# Recognition of an RNase H Type-1 Domain-Containing Protein by a Minibinder

The target was an RNase H type-1 domain-containing protein from Acereae, possibly a single domain of it: MHNYSAALGSPGVGGCGGIFRNCRAFVKGCFAIPLGQVFAFEAELLAASLAINFAWKYGWHRIWLESDSSYMVQLLSSRSEMVPWRVRQAWQRCIFQISHMDFQVSHIFREGNQVADTLSKHALELQADSWWFFAPPFCSSLVGNDCMGRESFRFS

The starting design was a minibinder of 67 residues: MIRRYRYTREDEDGSTFEIEVILDLDERSVQAIPPDATFEERDAKIDLLAKGFEILEESPEAEEEEE

Predicted starting complex, target first:
Amino acid sequence: MHNYSAALGSPGVGGCGGIFRNCRAFVKGCFAIPLGQVFAFEAELLAASLAINFAWKYGWHRIWLESDSSYMVQLLSSRSEMVPWRVRQAWQRCIFQISHMDFQVSHIFREGNQVADTLSKHALELQADSWWFFAPPFCSSLVGNDCMGRESFRFS
Amino acid sequence: MIRRYRYTREDEDGSTFEIEVILDLDERSVQAIPPDATFEERDAKIDLLAKGFEILEESPEAEEEEE
């Protein structure tokens, strides 16, 4: 059993975001971080690295990461370090950190990942790296929708 | 209630950079400025955000701005 789950959004150009929930699906934290000019693939790697590094530094060592990117799920599952040099240092740290966690990664459909997706897109409008203890107002109504999607595959 | 902290950190090449951390005790949020950063600055910011997160979690009461 994992104590926390983290869901990452699919970043647009230059932003990333995610949401952390405990094992009863209560929101424990959200983040939205502007990344500047990066390629979309690099943004995905940075988003995962940032989320894992935060959990590591905060002491959350039992993590189930969820992503709507099948590529990201495959990369993390295989512990691959074959990444672009611009993000390699961050990614190598990420791989080291998850090797010392009770870590699991799985795919979720984008329809069940609306809060994280909204956070990653909202990051493009920010002038700071931001963290909240709850779902902020611009995405709080989506929290219930994501929970309903997680309990069923999709509405039949 | 807003608390502002300013930190100076040294990069590996000896240059310095500043990070401002803003804790909103009422909203229970942590922000770090500036948003654009090198990979080294991002690692430093995450450490400070995690420390800010711990402070807010341990002190749910509102506090006066003093800094």

The site had two main parts. One was a target strand running from D129 to W132, beside which the binder's third strand paired through backbone hydrogen bonds to D129, W131 and the adjoining F133. The other was a helical surface bearing the target's hydrophobic L50, F54 and Y58, polar N53, and positively charged K57 and R93. The binder's first two helices lay against this surface.

All structures and effects on binding described here were computed rather than measured. Each variant was made from the best design so far, called the working design, and compared with it.

## S29G

Binder S29, in the third strand, rested against target W132. In the prediction, variant S29G behaved as a compromised binder and was set aside. No reliable bound arrangement emerged. Glycine probably removed a small packing surface and made the pairing strand more flexible.

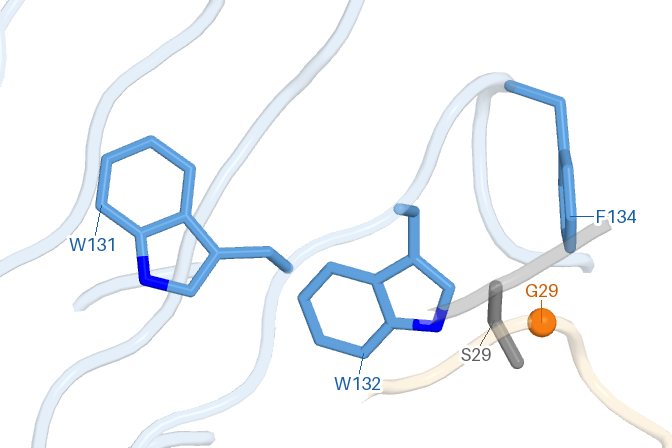
S29G is shown with the old side chain in gray, the new residue in orange, and target W131, W132 and F134 in blue. Each close-up shows one of several predicted models, with close polar atoms joined by dashes; the text counts only contacts that most of the models share.

## A32G

Further along that strand, binder A32 formed a backbone hydrogen bond with target D129. When A32G was introduced, predicted binding weakened, and alanine was kept. The variant could not be placed with confidence. Glycine can make the same bond, so the likely cost was its poorer ability to hold a strand in shape.

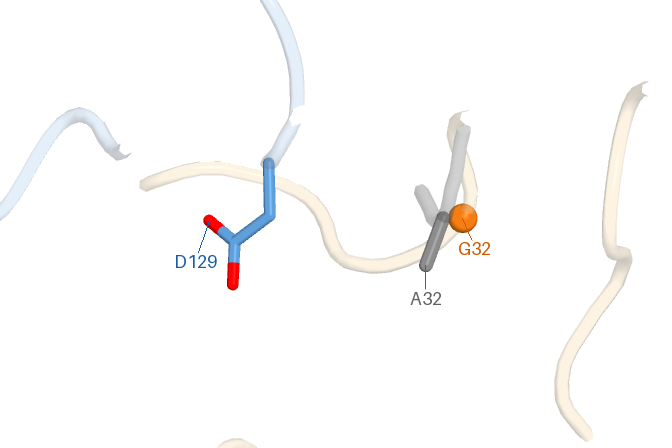
A32G is shown beside target D129.

## R42E

Binder R42, in the first helix, donated a hydrogen bond to the backbone of target L35. The R42E form was predicted to grip the target less tightly and was dropped. Its position on the target was uncertain. Glutamate cannot ordinarily donate that bond, and its charge may have been unwelcome near target D129.

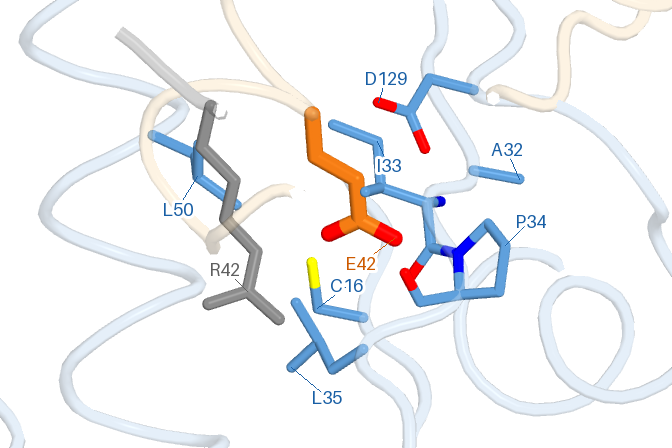
R42E is laid onto the earlier design's pose, near target P34, L35, L50 and D129.

## E57V

Binder E57, in the second helix, hydrogen-bonded to target Y58 and touched both Y58 and F133. According to the prediction, the E57V variant bound about as well as the working design, which stayed unchanged. V57 made no lasting contact, while binder R42 gained packing against target L35 and binder F53 lost target W131. The glutamate's contacts apparently contributed little, or were offset by these adjustments.

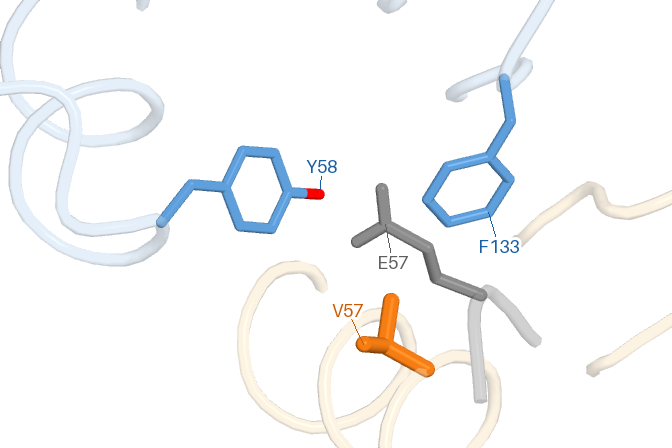
E57V is shown with target Y58 and F133.

## E40D+A50D

In the binder's first helix, E40 only grazed target Q89, and A50 lay against target K57. Variant E40D+A50D behaved as a poorer binder in the model and was discarded. It had no dependable pose. Aspartate at position 50 may have brought charge too near the target's aromatic F54 and Y58, although neither replacement was tested alone.

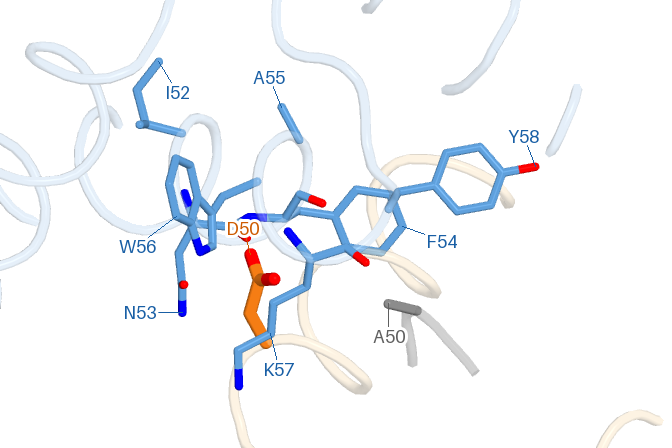
A50D is laid onto the earlier design's pose, near target N53, F54, K57 and Y58.

## R28I+E54P

Binder R28, in the third strand, met target F133 through both packing and a backbone hydrogen bond, while binder E54, in the second helix, touched target Y58. With R28I+E54P introduced, computed binding weakened, and the pair was not kept. No convincing complex was found. Proline lacks the amide hydrogen that a helix uses and may have distorted this one, but its effect could not be separated from that of isoleucine.

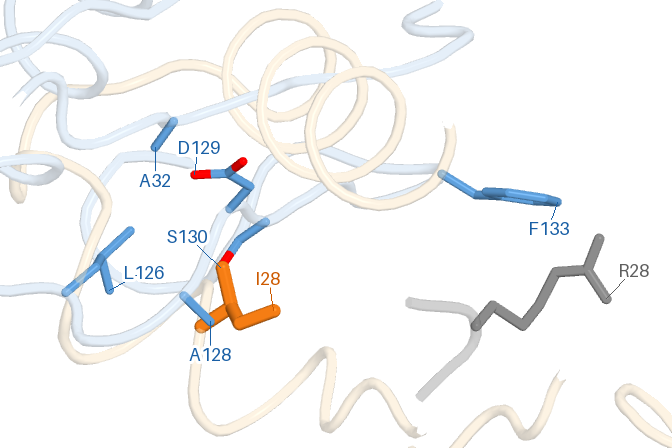
R28I is laid onto the earlier design's pose, with target residues including D129, S130 and F133.

## D47I

Binder D47, in the first helix, lay against target K57 and formed a salt bridge with it. The D47I form was expected to hold the target less tightly, so aspartate stayed. The bound geometry was unresolved, but loss of the charge pair was a plausible cause.

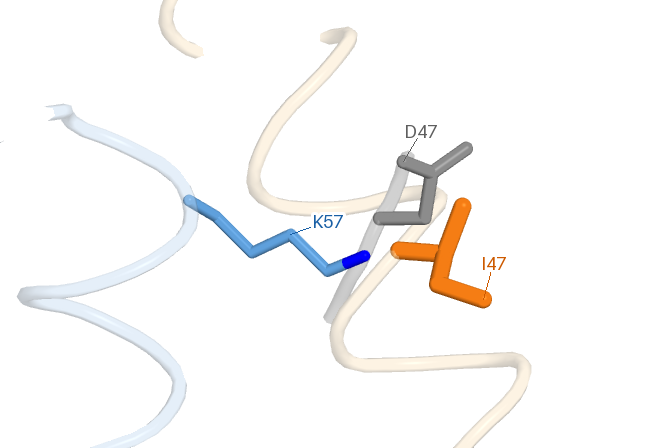
D47I is shown beside target K57.

## I46V+A50V

These binder positions lay one turn apart in the first helix. I46 touched target L50, N53 and F54, whereas A50 reached only target K57. According to the prediction, the I46V+A50V variant bound far better, and it became the working design.

V46 kept target N53 and F54 but gave up L50, and V50 now met target F54, K57 and Y58. Elsewhere, binder E27 gained target W132 and binder P35 lost target A128. Trimming one side chain while enlarging the other probably matched the helix more closely to the aromatic surface, though neither replacement could be credited alone.

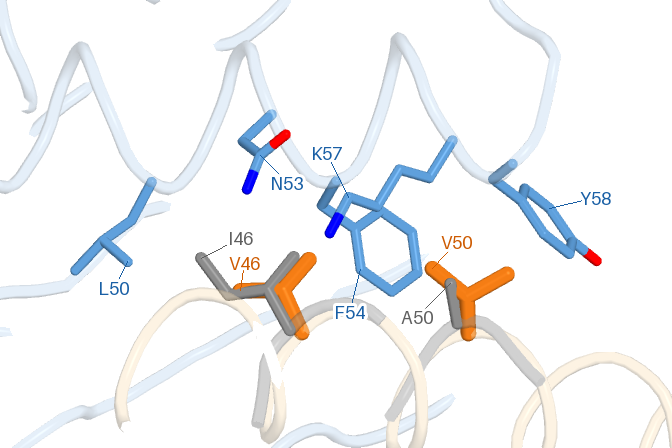
I46V+A50V is shown with target L50, N53, F54, K57 and Y58.

## D43P+D47W

In the working design's first helix, D43 hydrogen-bonded to target N53 and K57 and formed salt bridges with K57 and R93. Binder D47 also paired with K57. Variant D43P+D47W behaved as a severely compromised binder in the prediction and was rejected. No trustworthy pose remained. The pair removed both acids facing these basic residues, and proline may also have bent the helix.

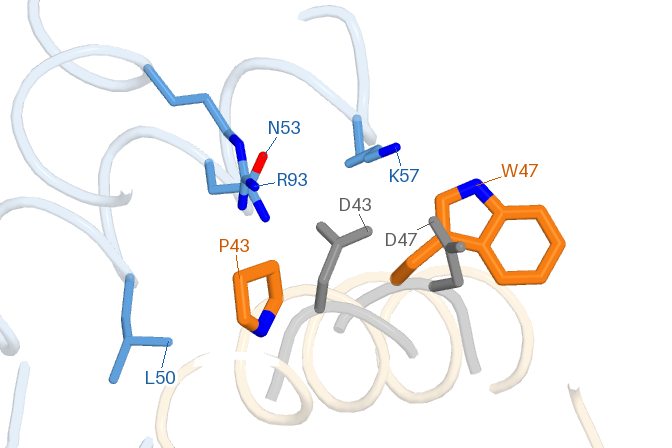
D43P+D47W is shown with target L50, N53, K57 and R93.

## V50L

Binder V50 sat against target F54, K57 and Y58. When V50L was introduced, predicted binding weakened sharply, and valine was retained. Leucine reached the same residues, but binder E27, V46 and E54 lost their respective contacts with target W132, N53 and Y58. The longer side chain may have propped the surfaces apart, suggesting that size mattered here as well as hydrophobicity.

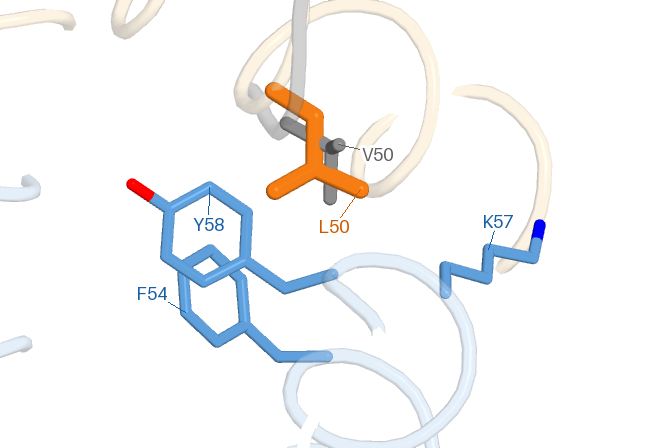
V50L is shown with target F54, K57 and Y58.

## R28G

At the start of the third strand, binder R28 touched target F133 and F134 and shared a backbone hydrogen bond with F133. The R28G form was predicted to grip the target more tightly and became the working design, carrying both valines with it.

G28 kept the backbone bond. Binder V30 gained target F133, and binder L49 gained target F54 and D129, while binder F53 withdrew from target F54, Y58 and W131. Removing the long arginine may have let the strand and first helix settle into a better fit.

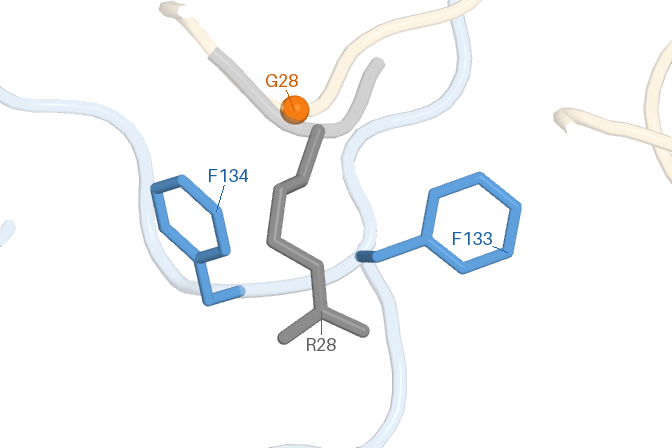
R28G is shown with target F133 and F134.

## A32G on the R28G+I46V+A50V background

Binder A32 still paired with the backbone of target D129. According to the prediction, the A32G variant bound far worse than the working design, and it was not adopted. The backbone bond survived, but binder V30, Q31 and L49 lost packing against target F133, A128 and F54, respectively. Binder F53 returned to target F54, Y58 and W131. As before, alanine seemed to matter by steadying the strand.

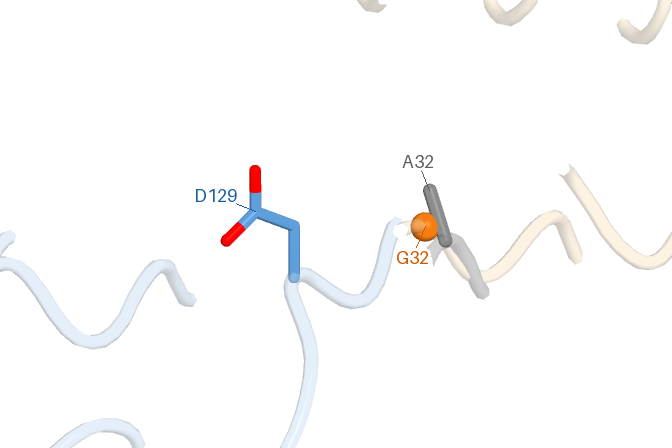
A32G is shown next to target D129.

## D43L

Binder D43 hydrogen-bonded to target N53 and formed salt bridges with target K57 and R93. Variant D43L behaved as a much weaker binder in the model and was dropped. Leucine touched N53 and R93 without any of those polar bonds. New contacts from binder F39 to target S49 and from binder R42 to target L35 did not compensate. This single replacement suggested that the basic patch called for a negative charge.

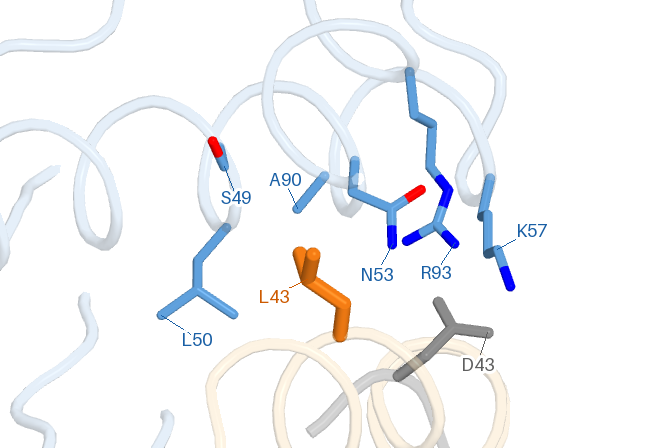
D43L is shown with target residues including N53, K57 and R93.

## A32G+K45M

Both binder residues engaged target D129, A32 through the strand backbone and K45, from the first helix, through packing and a salt bridge. Introducing A32G+K45M greatly weakened computed binding, and the working design stood. The model found no clear placement. Neutral methionine could not keep the salt bridge, but A32G alone had already been very costly, so the share due to K45M was unknown.

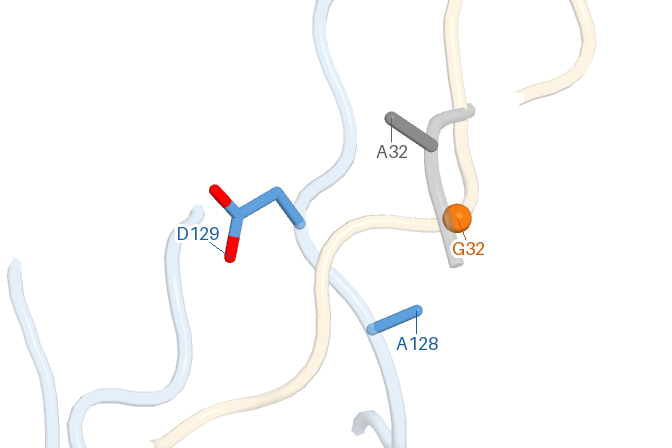
The A32G replacement is shown with target A128 and D129.

## L49H

Binder L49, in the first helix, spanned both parts of the site by touching target F54, D129 and W131. The L49H form was predicted to hold the target far less tightly and was discarded. Its binding mode was uncertain. A flat, polar histidine was probably a poor substitute for leucine between the aromatic rings.

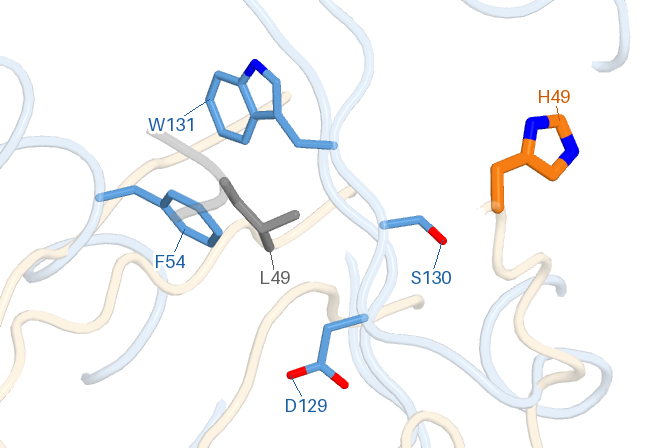
L49H is laid onto the earlier design's pose, with target F54, D129, S130 and W131.

## A32G+L49Y

This pair replaced binder A32, the backbone partner of target D129, and binder L49, which lay against target F54, D129 and W131. According to the prediction, the A32G+L49Y variant bound far worse, and it was not kept.

The binder shifted, leaving G32 only brushing target A128 and D129, while Y49 touched target F54 and W131. Binder V30, Q31 and I33 all lost packing contacts, although binder F39 and F53 found new ones. The bulky tyrosine may have displaced a loosened strand, but its own effect was not isolated.

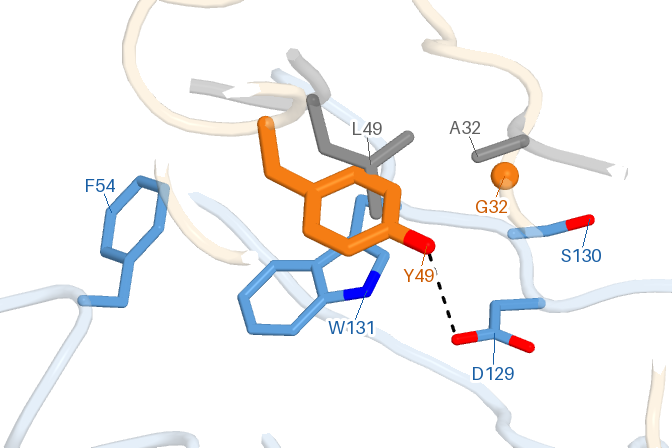
A32G+L49Y is shown with target F54, D129, S130 and W131.

## I33E+A37L

Binder I33, in the third strand, touched target A128, while binder A37, in the following loop, had no regular partner. Variant I33E+A37L behaved as a compromised binder in the prediction and was set aside. E33 still met A128, and L37 remained without a stable contact, so the local contacts did not explain the result. Elsewhere, binder V30, Q31 and L49 lost packing as binder F53 gained some, hinting at an indirect effect.

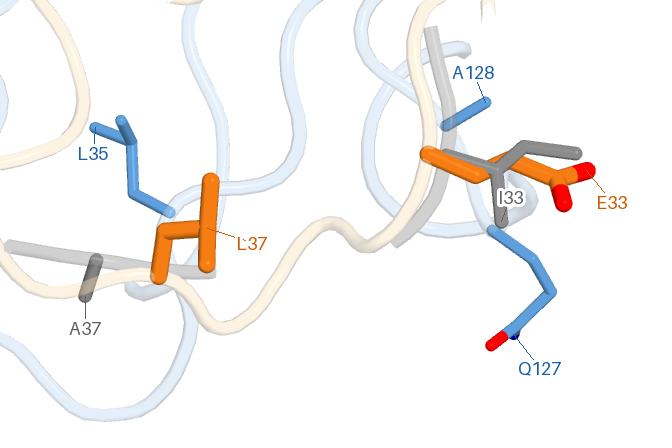
I33E+A37L is shown with target L35, Q127 and A128.

## D43W+V46W

In the first helix, binder D43 made polar bonds to target N53, K57 and R93, and binder V46 fitted against target N53, F54 and K57. When D43W+V46W was introduced, predicted binding fell steeply, and the pair was rejected.

The binder moved, placing W43 against target L46, L50 and A90 and leaving W46 without a steady partner. Binder D47 gained bonds to target N53 and R93, and binder F39 traded target Q89 and A90 for L46. The two large rings probably could not fit the original arrangement.

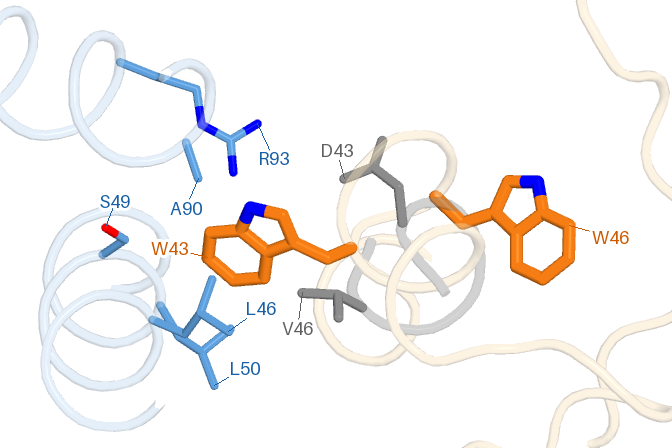
D43W+V46W is shown with the old binder laid onto the new pose, near target L46, S49, L50, A90 and R93.

## The resulting design: R28G+I46V+A50V

The best design overall carried R28G+I46V+A50V and was predicted, with a confidently modelled interface, to bind far better than the starting design. Its sequence was: MIRRYRYTREDEDGSTFEIEVILDLDEGSVQAIPPDATFEERDAKVDLLVKGFEILEESPEAEEEEE

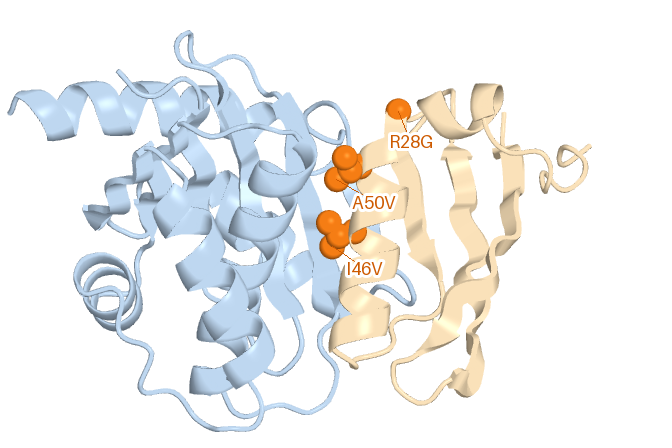
The whole final complex is shown with the target in pale blue, the binder in pale orange, and side chains that differ from the start as orange spheres.

## What the target asked of a binder

The predictions favored a strand paired with the target's own, with binder positions 28, 30 and 32 bonding to the backbones of target F133, W131 and D129. Glycine was preferred to arginine at position 28, but was disfavored further along, where serine at 29 and alanine at 32 did better.

On the first helix, they favored hydrophobic side chains of closely matched size: valines at binder positions 46 and 50 against the surface around target F54, and leucine at 49 reaching target F54 and W131. Around these, they favored acids at binder positions 43 and 47 facing the basic patch of target K57 and R93, and arginine over glutamate at 42. Binder K45 kept its salt bridge to target D129, though it was never tested alone, while binder position 57 tolerated valine.

The changes to avoid, by these predictions, were glycine within the pairing strand, hydrophobic replacements for D43 or D47, histidine at 49 and leucine at 50. Helical prolines and added large aromatic residues also fared poorly, although they appeared only in combinations.